Scientist: The target is a DnaA-like protein from Chitinophaga, possibly a single domain of it, and the binder is a nanobody.

Target sequence: MRKKIIFPCSRYPRLSEELMTRICSALQLRIEVLISGRNSKEVACARQVICHLFCSFSDLSFGQIGTLIGRSRPAVYYNNSEAIKHLQTKDQLFVNYWLKSIRIILKSMDELPLEMFEKKQYIRCK

Starting nanobody: EVQLVESGGGLVQAGGSLRLSCVASGITISGHLLAWYRQPPGNERDWVATIYLDILDYADSVKGRFTVSRDNAKNTLYLQMNSLEPEDTATYYCWDENKKIWGQGTLVTVSS

A model of the two together, with the target as the first chain:
Amino acid sequence: MRKKIIFPCSRYPRLSEELMTRICSALQLRIEVLISGRNSKEVACARQVICHLFCSFSDLSFGQIGTLIGRSRPAVYYNNSEAIKHLQTKDQLFVNYWLKSIRIILKSMDELPLEMFEKKQYIRCK
Amino acid sequence: EVQLVESGGGLVQAGGSLRLSCVASGITISGHLLAWYRQPPGNERDWVATIYLDILDYADSVKGRFTVSRDNAKNTLYLQMNSLEPEDTATYYCWDENKKIWGQGTLVTVSS
């Protein structure tokens, strides 16, 4: 039952686009660069952060995350694995980008109407 | 059956310390993104601190004074609050981002 309580991005496709836009803005990256073939250290790091964030906290499949960022399903697997390694080693660039991105998620509780995410809470009343 | 229960709040003088606890039941919180929030009287709920794996983060207003930690064996999230100021007066809530669950809150009152 792998209860990842998650952003319901598959039901609300504009939600994934909004989160992506806010994260890219926080990282000072354009979405076009993120989905491009550009492979600078910063862009590769951003892809890893975004993959891990959506893999961990959204209901998107790896294929759907790939569509979101212009990458194949195996590339999403790879980026998520690299993200986990960087979290464990506390890679400086990765942690900086991770903290900026996760604050976007956490501030969604404060700045975005998080009622879009609360669907499971309403359902949880069983 | 999944719930988070905060405790450790109370009245304390400015400059004092408190340790808040958030005990999880019905889930294992190891590996989850966990956070503390607070809601000052008459104001919005504000983010305070986050722990994910071994990565910690703090709001600027509490950095250097508060420490978030986790004891996986006790399935408990902690917030150590030092050098408390009257502006820290609030109801403190724990949050599990993986489960989207709030605790019920614990009141901290800091008097001058």

Where does the nanobody sit?

Colleague: On a largely helical surface, where target F57, W98, L99, I102 and L106 offer hydrophobic side chains, bordered by H52, R103 and an N-terminal loop. Numbering runs sequentially along each chain, with no antibody scheme. The structures are models, so every effect on binding is a prediction, not a measurement.

Scientist: Each variant is compared with the parent, the best design so far. Is N98→T, in CDR3, a tighter or a looser binder?

Colleague: Much looser, by prediction. N98 rests against target F57, whereas threonine hydrogen-bonds to target Y78 in a shifted pose. Binder Y37 and W102 leave target M109, and binder I55 leaves target K90. The new bond apparently cannot make up for that rearrangement.

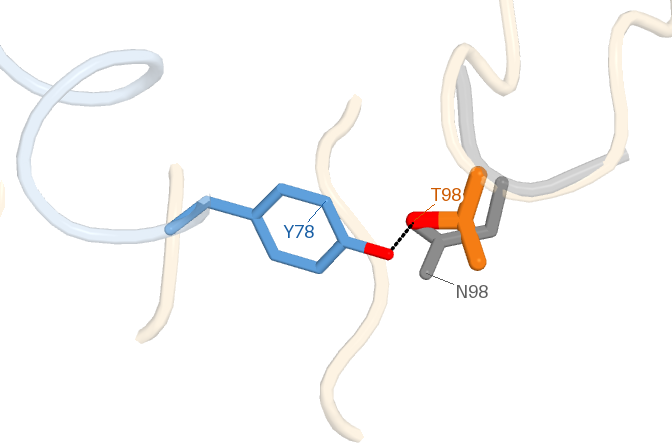
N98→T near target Y78, with the old binder laid onto the new pose; old side chains are gray, new ones orange and target residues blue. In every panel, a dashed line is a polar contact in that particular model; a bond that most other predictions lack is treated as absent in the text.

Scientist: What is the expected affinity change for W95→N, also in CDR3?

Colleague: An increase, making this the new parent. Tryptophan lies against target M109, while asparagine has no lasting contact. Binder Y37 loses its contacts with target L106 and M109, and binder W47 leaves L106. However, binder Y52 now packs against target H52, and binder E97 against L106. Removing the bulky ring may let the neighbors settle better.

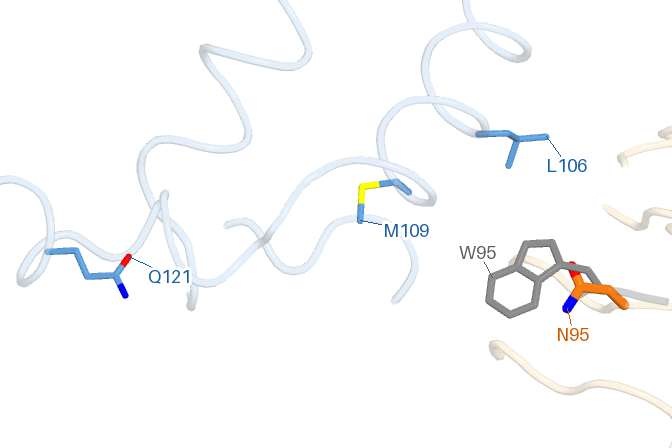
W95→N, with target L106, M109 and Q121.

Scientist: Does L56→F, in CDR2, make the binder less effective?

Colleague: No, it is predicted to be about equally effective, so the parent stays. Both side chains only graze target L99, and the ring finds nothing more to cover.

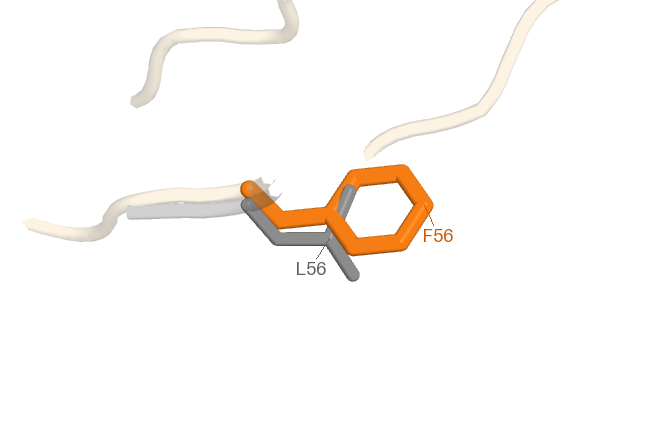
L56→F, with no target residue close enough to draw.

Scientist: Is binding diminished with L33→K, in CDR1?

Colleague: Yes, predicted binding is greatly diminished. Leucine nestles against target F57 and I102, and with lysine the complex cannot be modeled reliably. Burying a charge among those nonpolar side chains is probably costly.

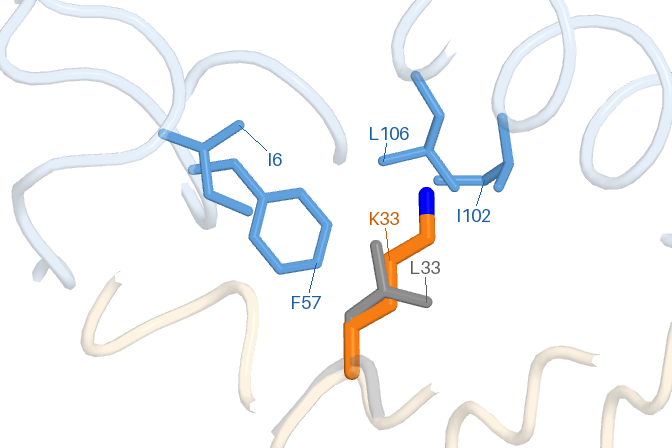
L33→K laid onto the parent's pose, with target I6, F57, I102 and L106.

Scientist: Is Y52→F + L56→Y, both in CDR2, tighter or looser?

Colleague: Far looser in the prediction, with no dependable pose. Y52 hydrogen-bonds to target H52 and packs against it and F57, L87 and W98, while binder L56 is peripheral. Phenylalanine lacks the hydroxyl, a plausible cause, but the two substitutions aren't separated here.

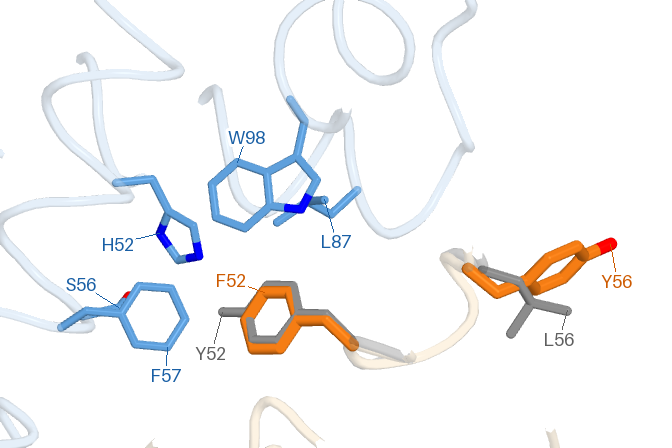
Y52→F + L56→Y laid onto the parent's pose, with target H52, S56, F57, L87 and W98.

Scientist: What affinity change is expected for E97→F, in CDR3?

Colleague: An increase, and it becomes the parent. Glutamate touches target L106, whereas phenylalanine reaches across target I6, F7, F57, I105, L106 and M109. A nonpolar side chain should suit that greasy patch better than a carboxylate. Binder W47 also regains L106, and binder K100 gains a hydrogen bond to the backbone of target I6.

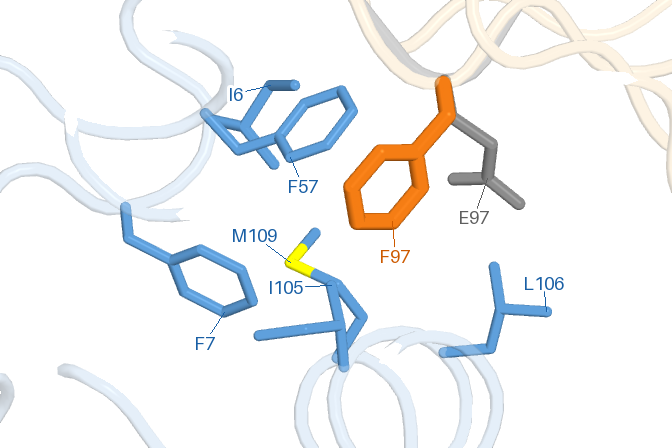
E97→F, with target I6, F7, F57, I105, L106 and M109.

Scientist: Does Y52→W + I55→V, in CDR2, make it less effective?

Colleague: Yes, less effective as modeled. Tryptophan keeps the hydrogen bond to target H52 and adds contact with target S56 and L87. Valine keeps target V95 and picks up L87, but loses isoleucine's contacts with K90 and L99. Either a crowded ring or the shorter side chain could be responsible.

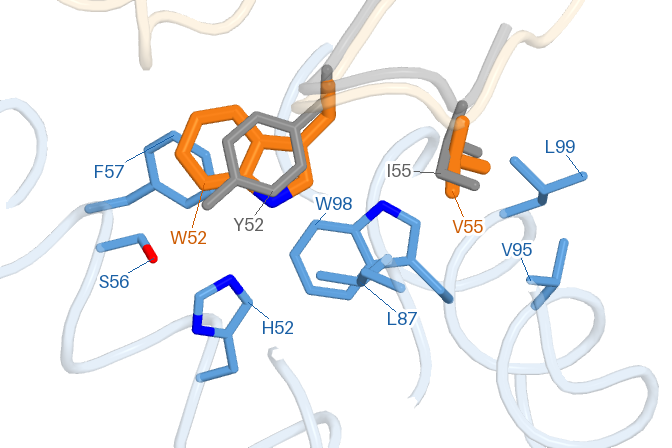
Y52→W + I55→V, with target H52, S56, F57, L87, V95, W98 and L99.

Scientist: Is binding diminished with D54→E in CDR2 + F97→I in CDR3?

Colleague: No, it is predicted to be essentially unchanged, and the parent stays. Either acid at 54 only brushes target K90. Isoleucine holds target I6, L106 and M109 but gives up F7, F57 and I105. Unless the substitutions offset each other, hydrophobicity at 97 may matter more than a ring.

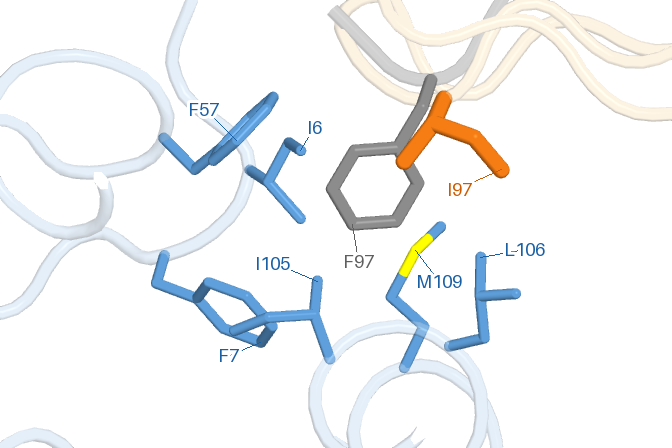
F97→I, with target I6, F7, F57, I105, L106 and M109.

Scientist: Is L56→A tighter or looser?

Colleague: Neither; computed affinity roughly matches the parent's, so it isn't adopted. Alanine skims target L99 just as leucine does. With both larger and smaller side chains tolerated, this position seems to contribute little.

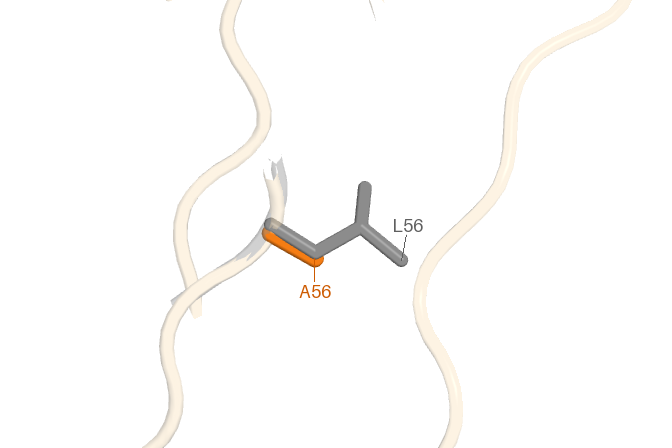
L56→A, with no target residue close enough to draw.

Scientist: What is the expected change for L56→A + K100→D, the latter in CDR3?

Colleague: An increase in affinity, and both substitutions are carried forward. A56 remains marginal, and since it makes no difference alone, the gain probably comes from D100. Lysine packs against target I6 and hydrogen-bonds to the I5 and I6 backbone, while aspartate lies against target K4. That loop also carries R2 and K3, so a negative charge plausibly suits it, although no salt bridge is modeled.

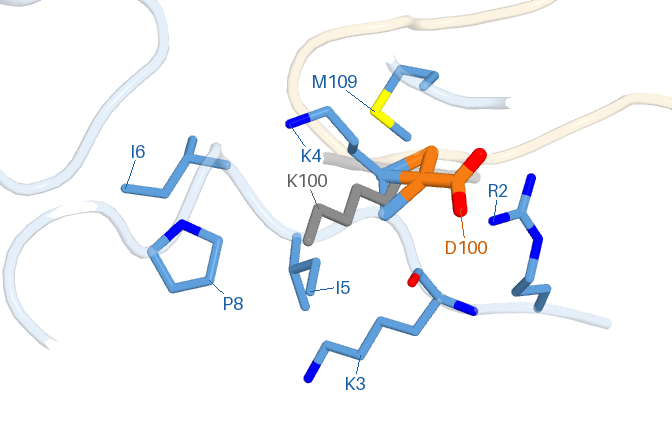
K100→D, with target R2, K3, K4, I5, I6, P8 and M109.

Scientist: Does I55→Y + N98→I make the binder less effective?

Colleague: Yes, far less by prediction, and no convincing pose emerges. In the parent, I55 fits among target L87, V95 and L99, and N98 meets target F57. Tyrosine may be too large at 55, or isoleucine may disturb CDR3, as threonine may have done at 98. The pair leaves that open.

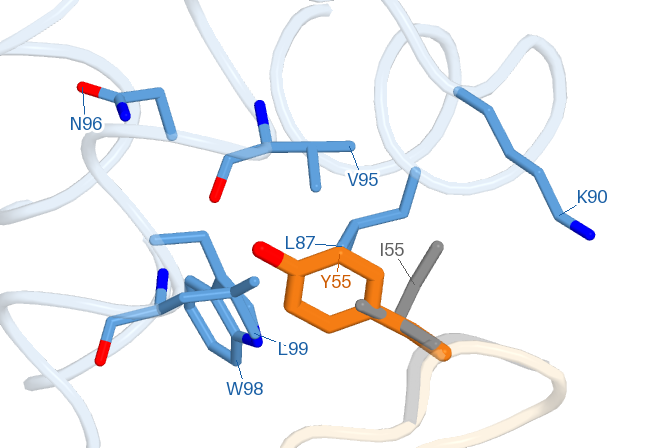
I55→Y laid onto the parent's pose, with target L87, K90, V95, N96, W98 and L99.

Scientist: Is binding diminished with L53→F, in CDR2?

Colleague: No, predicted binding is about the same, so the parent stays. Phenylalanine keeps leucine's contact with target L87 and adds Q88, while binder N98 slips off target F57. There seems to be room for a ring, but no net benefit.

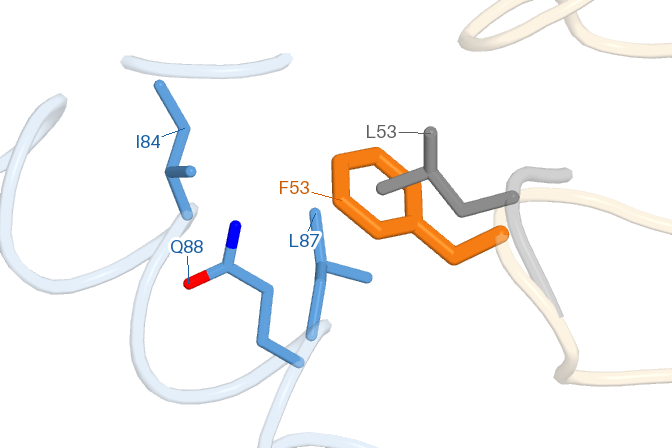
L53→F, with target I84, L87 and Q88.

Scientist: Is Y58→S, in CDR2, tighter or looser?

Colleague: Neither, as modeled, and it isn't kept. This residue hydrogen-bonds to target R103 through its backbone, which serine does too, so the ring appears dispensable. Binder T50 gains contact with target L106 without a clear payoff.

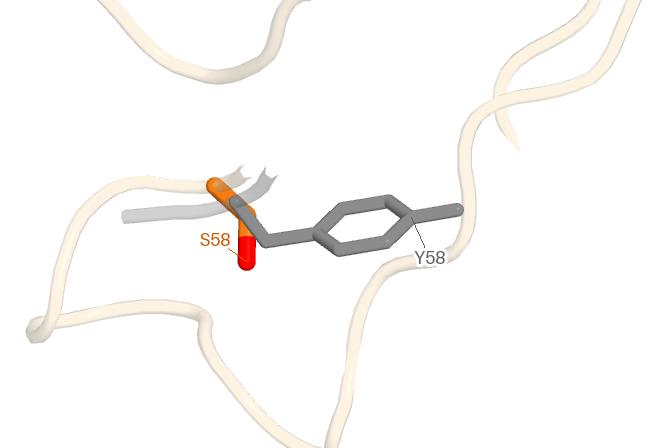
Y58→S, with no target residue close enough to draw.

Scientist: What affinity change is expected for Y52→N?

Colleague: A decrease. Tyrosine hydrogen-bonds to target H52 and packs against it, L87 and W98, whereas asparagine hardly reaches W98. Binder N98 also loses target F57. Polarity alone seems insufficient without the ring's reach and surface.

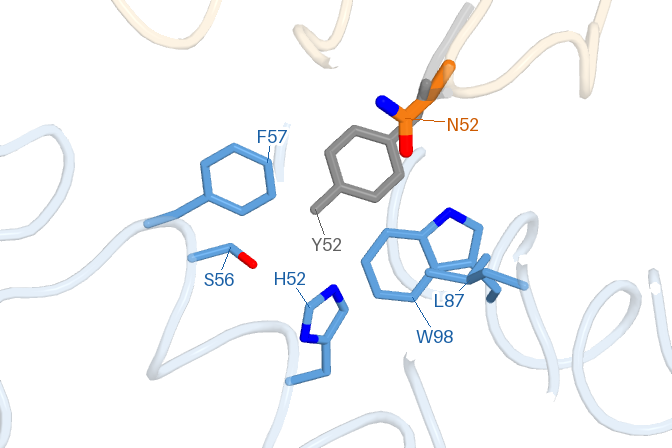
Y52→N, with target H52, S56, F57, L87 and W98.

Scientist: Does L33→M make it less effective?

Colleague: Yes, the prediction is weaker binding. Both residues touch target F57 and I102, so the contacts don't explain it. Branched leucine may simply fit better than flexible methionine.

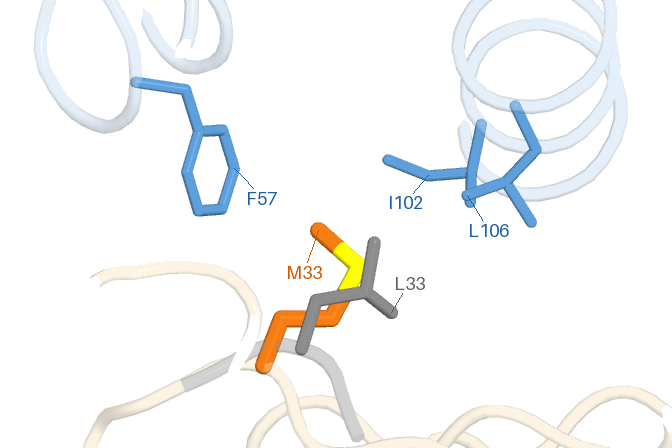
L33→M, with target F57, I102 and L106.

Scientist: Is binding diminished with T50→Y, in CDR2?

Colleague: Yes, sharply, according to the prediction. Threonine only just meets target I102 and L106. Tyrosine presses against both and L99, while binder N98 loses target F57. Despite the added contact, the ring probably wedges into too small a space and disturbs the surrounding fit.

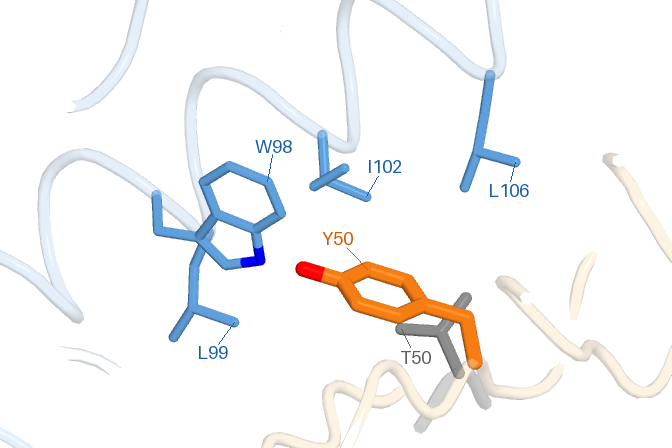
T50→Y, with target W98, L99, I102 and L106.

Scientist: Is L33→K + Y52→T tighter or looser?

Colleague: Predicted to be much looser, without a trustworthy pose. It replaces the leucine against target F57 and I102, and the tyrosine against target H52, L87 and W98. Lysine alone is very damaging on an earlier parent, so threonine's share is unknown.

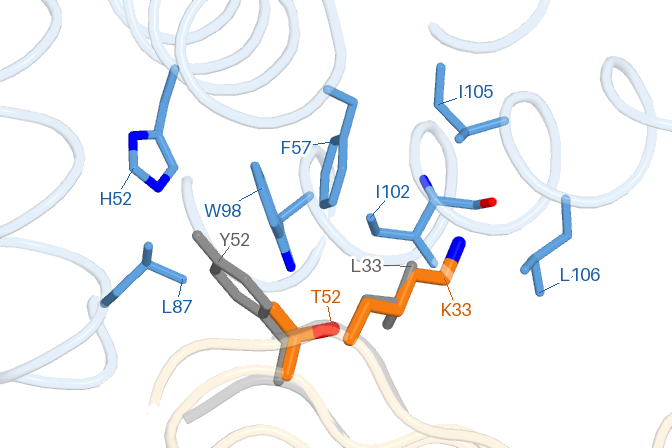
L33→K + Y52→T laid onto the parent's pose, with target H52, F57, L87, W98, I102, I105 and L106.

Scientist: Which design is best overall?

Colleague: The one with L56→A + W95→N + E97→F + K100→D. It is predicted to bind far better than the start, with a confidently modeled interface.

Final nanobody: EVQLVESGGGLVQAGGSLRLSCVASGITISGHLLAWYRQPPGNERDWVATIYLDIADYADSVKGRFTVSRDNAKNTLYLQMNSLEPEDTATYYCNDFNKDIWGQGTLVTVSS

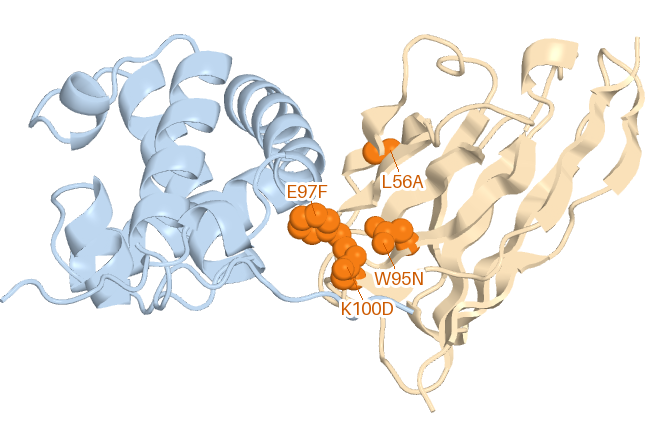
The final complex, with the target pale blue, the binder pale orange and side chains that differ from the start as orange spheres.

Scientist: So what does this target want from a binder?

Colleague: The predictions favor well-fitted hydrophobic side chains with polar contacts around them. That means leucine at binder 33 against target F57 and I102, and tyrosine at 52 to pack on target W98 and hydrogen-bond to H52. Position 97 wants a hydrophobe against target L106 and M109, either phenylalanine or possibly isoleucine. Aspartate is favored at 100, beside the target's basic loop, and asparagine over tryptophan at 95.

Binder I55 and N98 are best retained, though I55 is only changed in pairs. Binder W47 against target R103 and L106, and binder D57 with its salt bridge to R103, also support the modeled interface but are untested. Positions 53, 56 and 58 tolerate some variation. The predictions argue against a positive charge at 33, a short polar residue at 52 and a bulky ring at 50.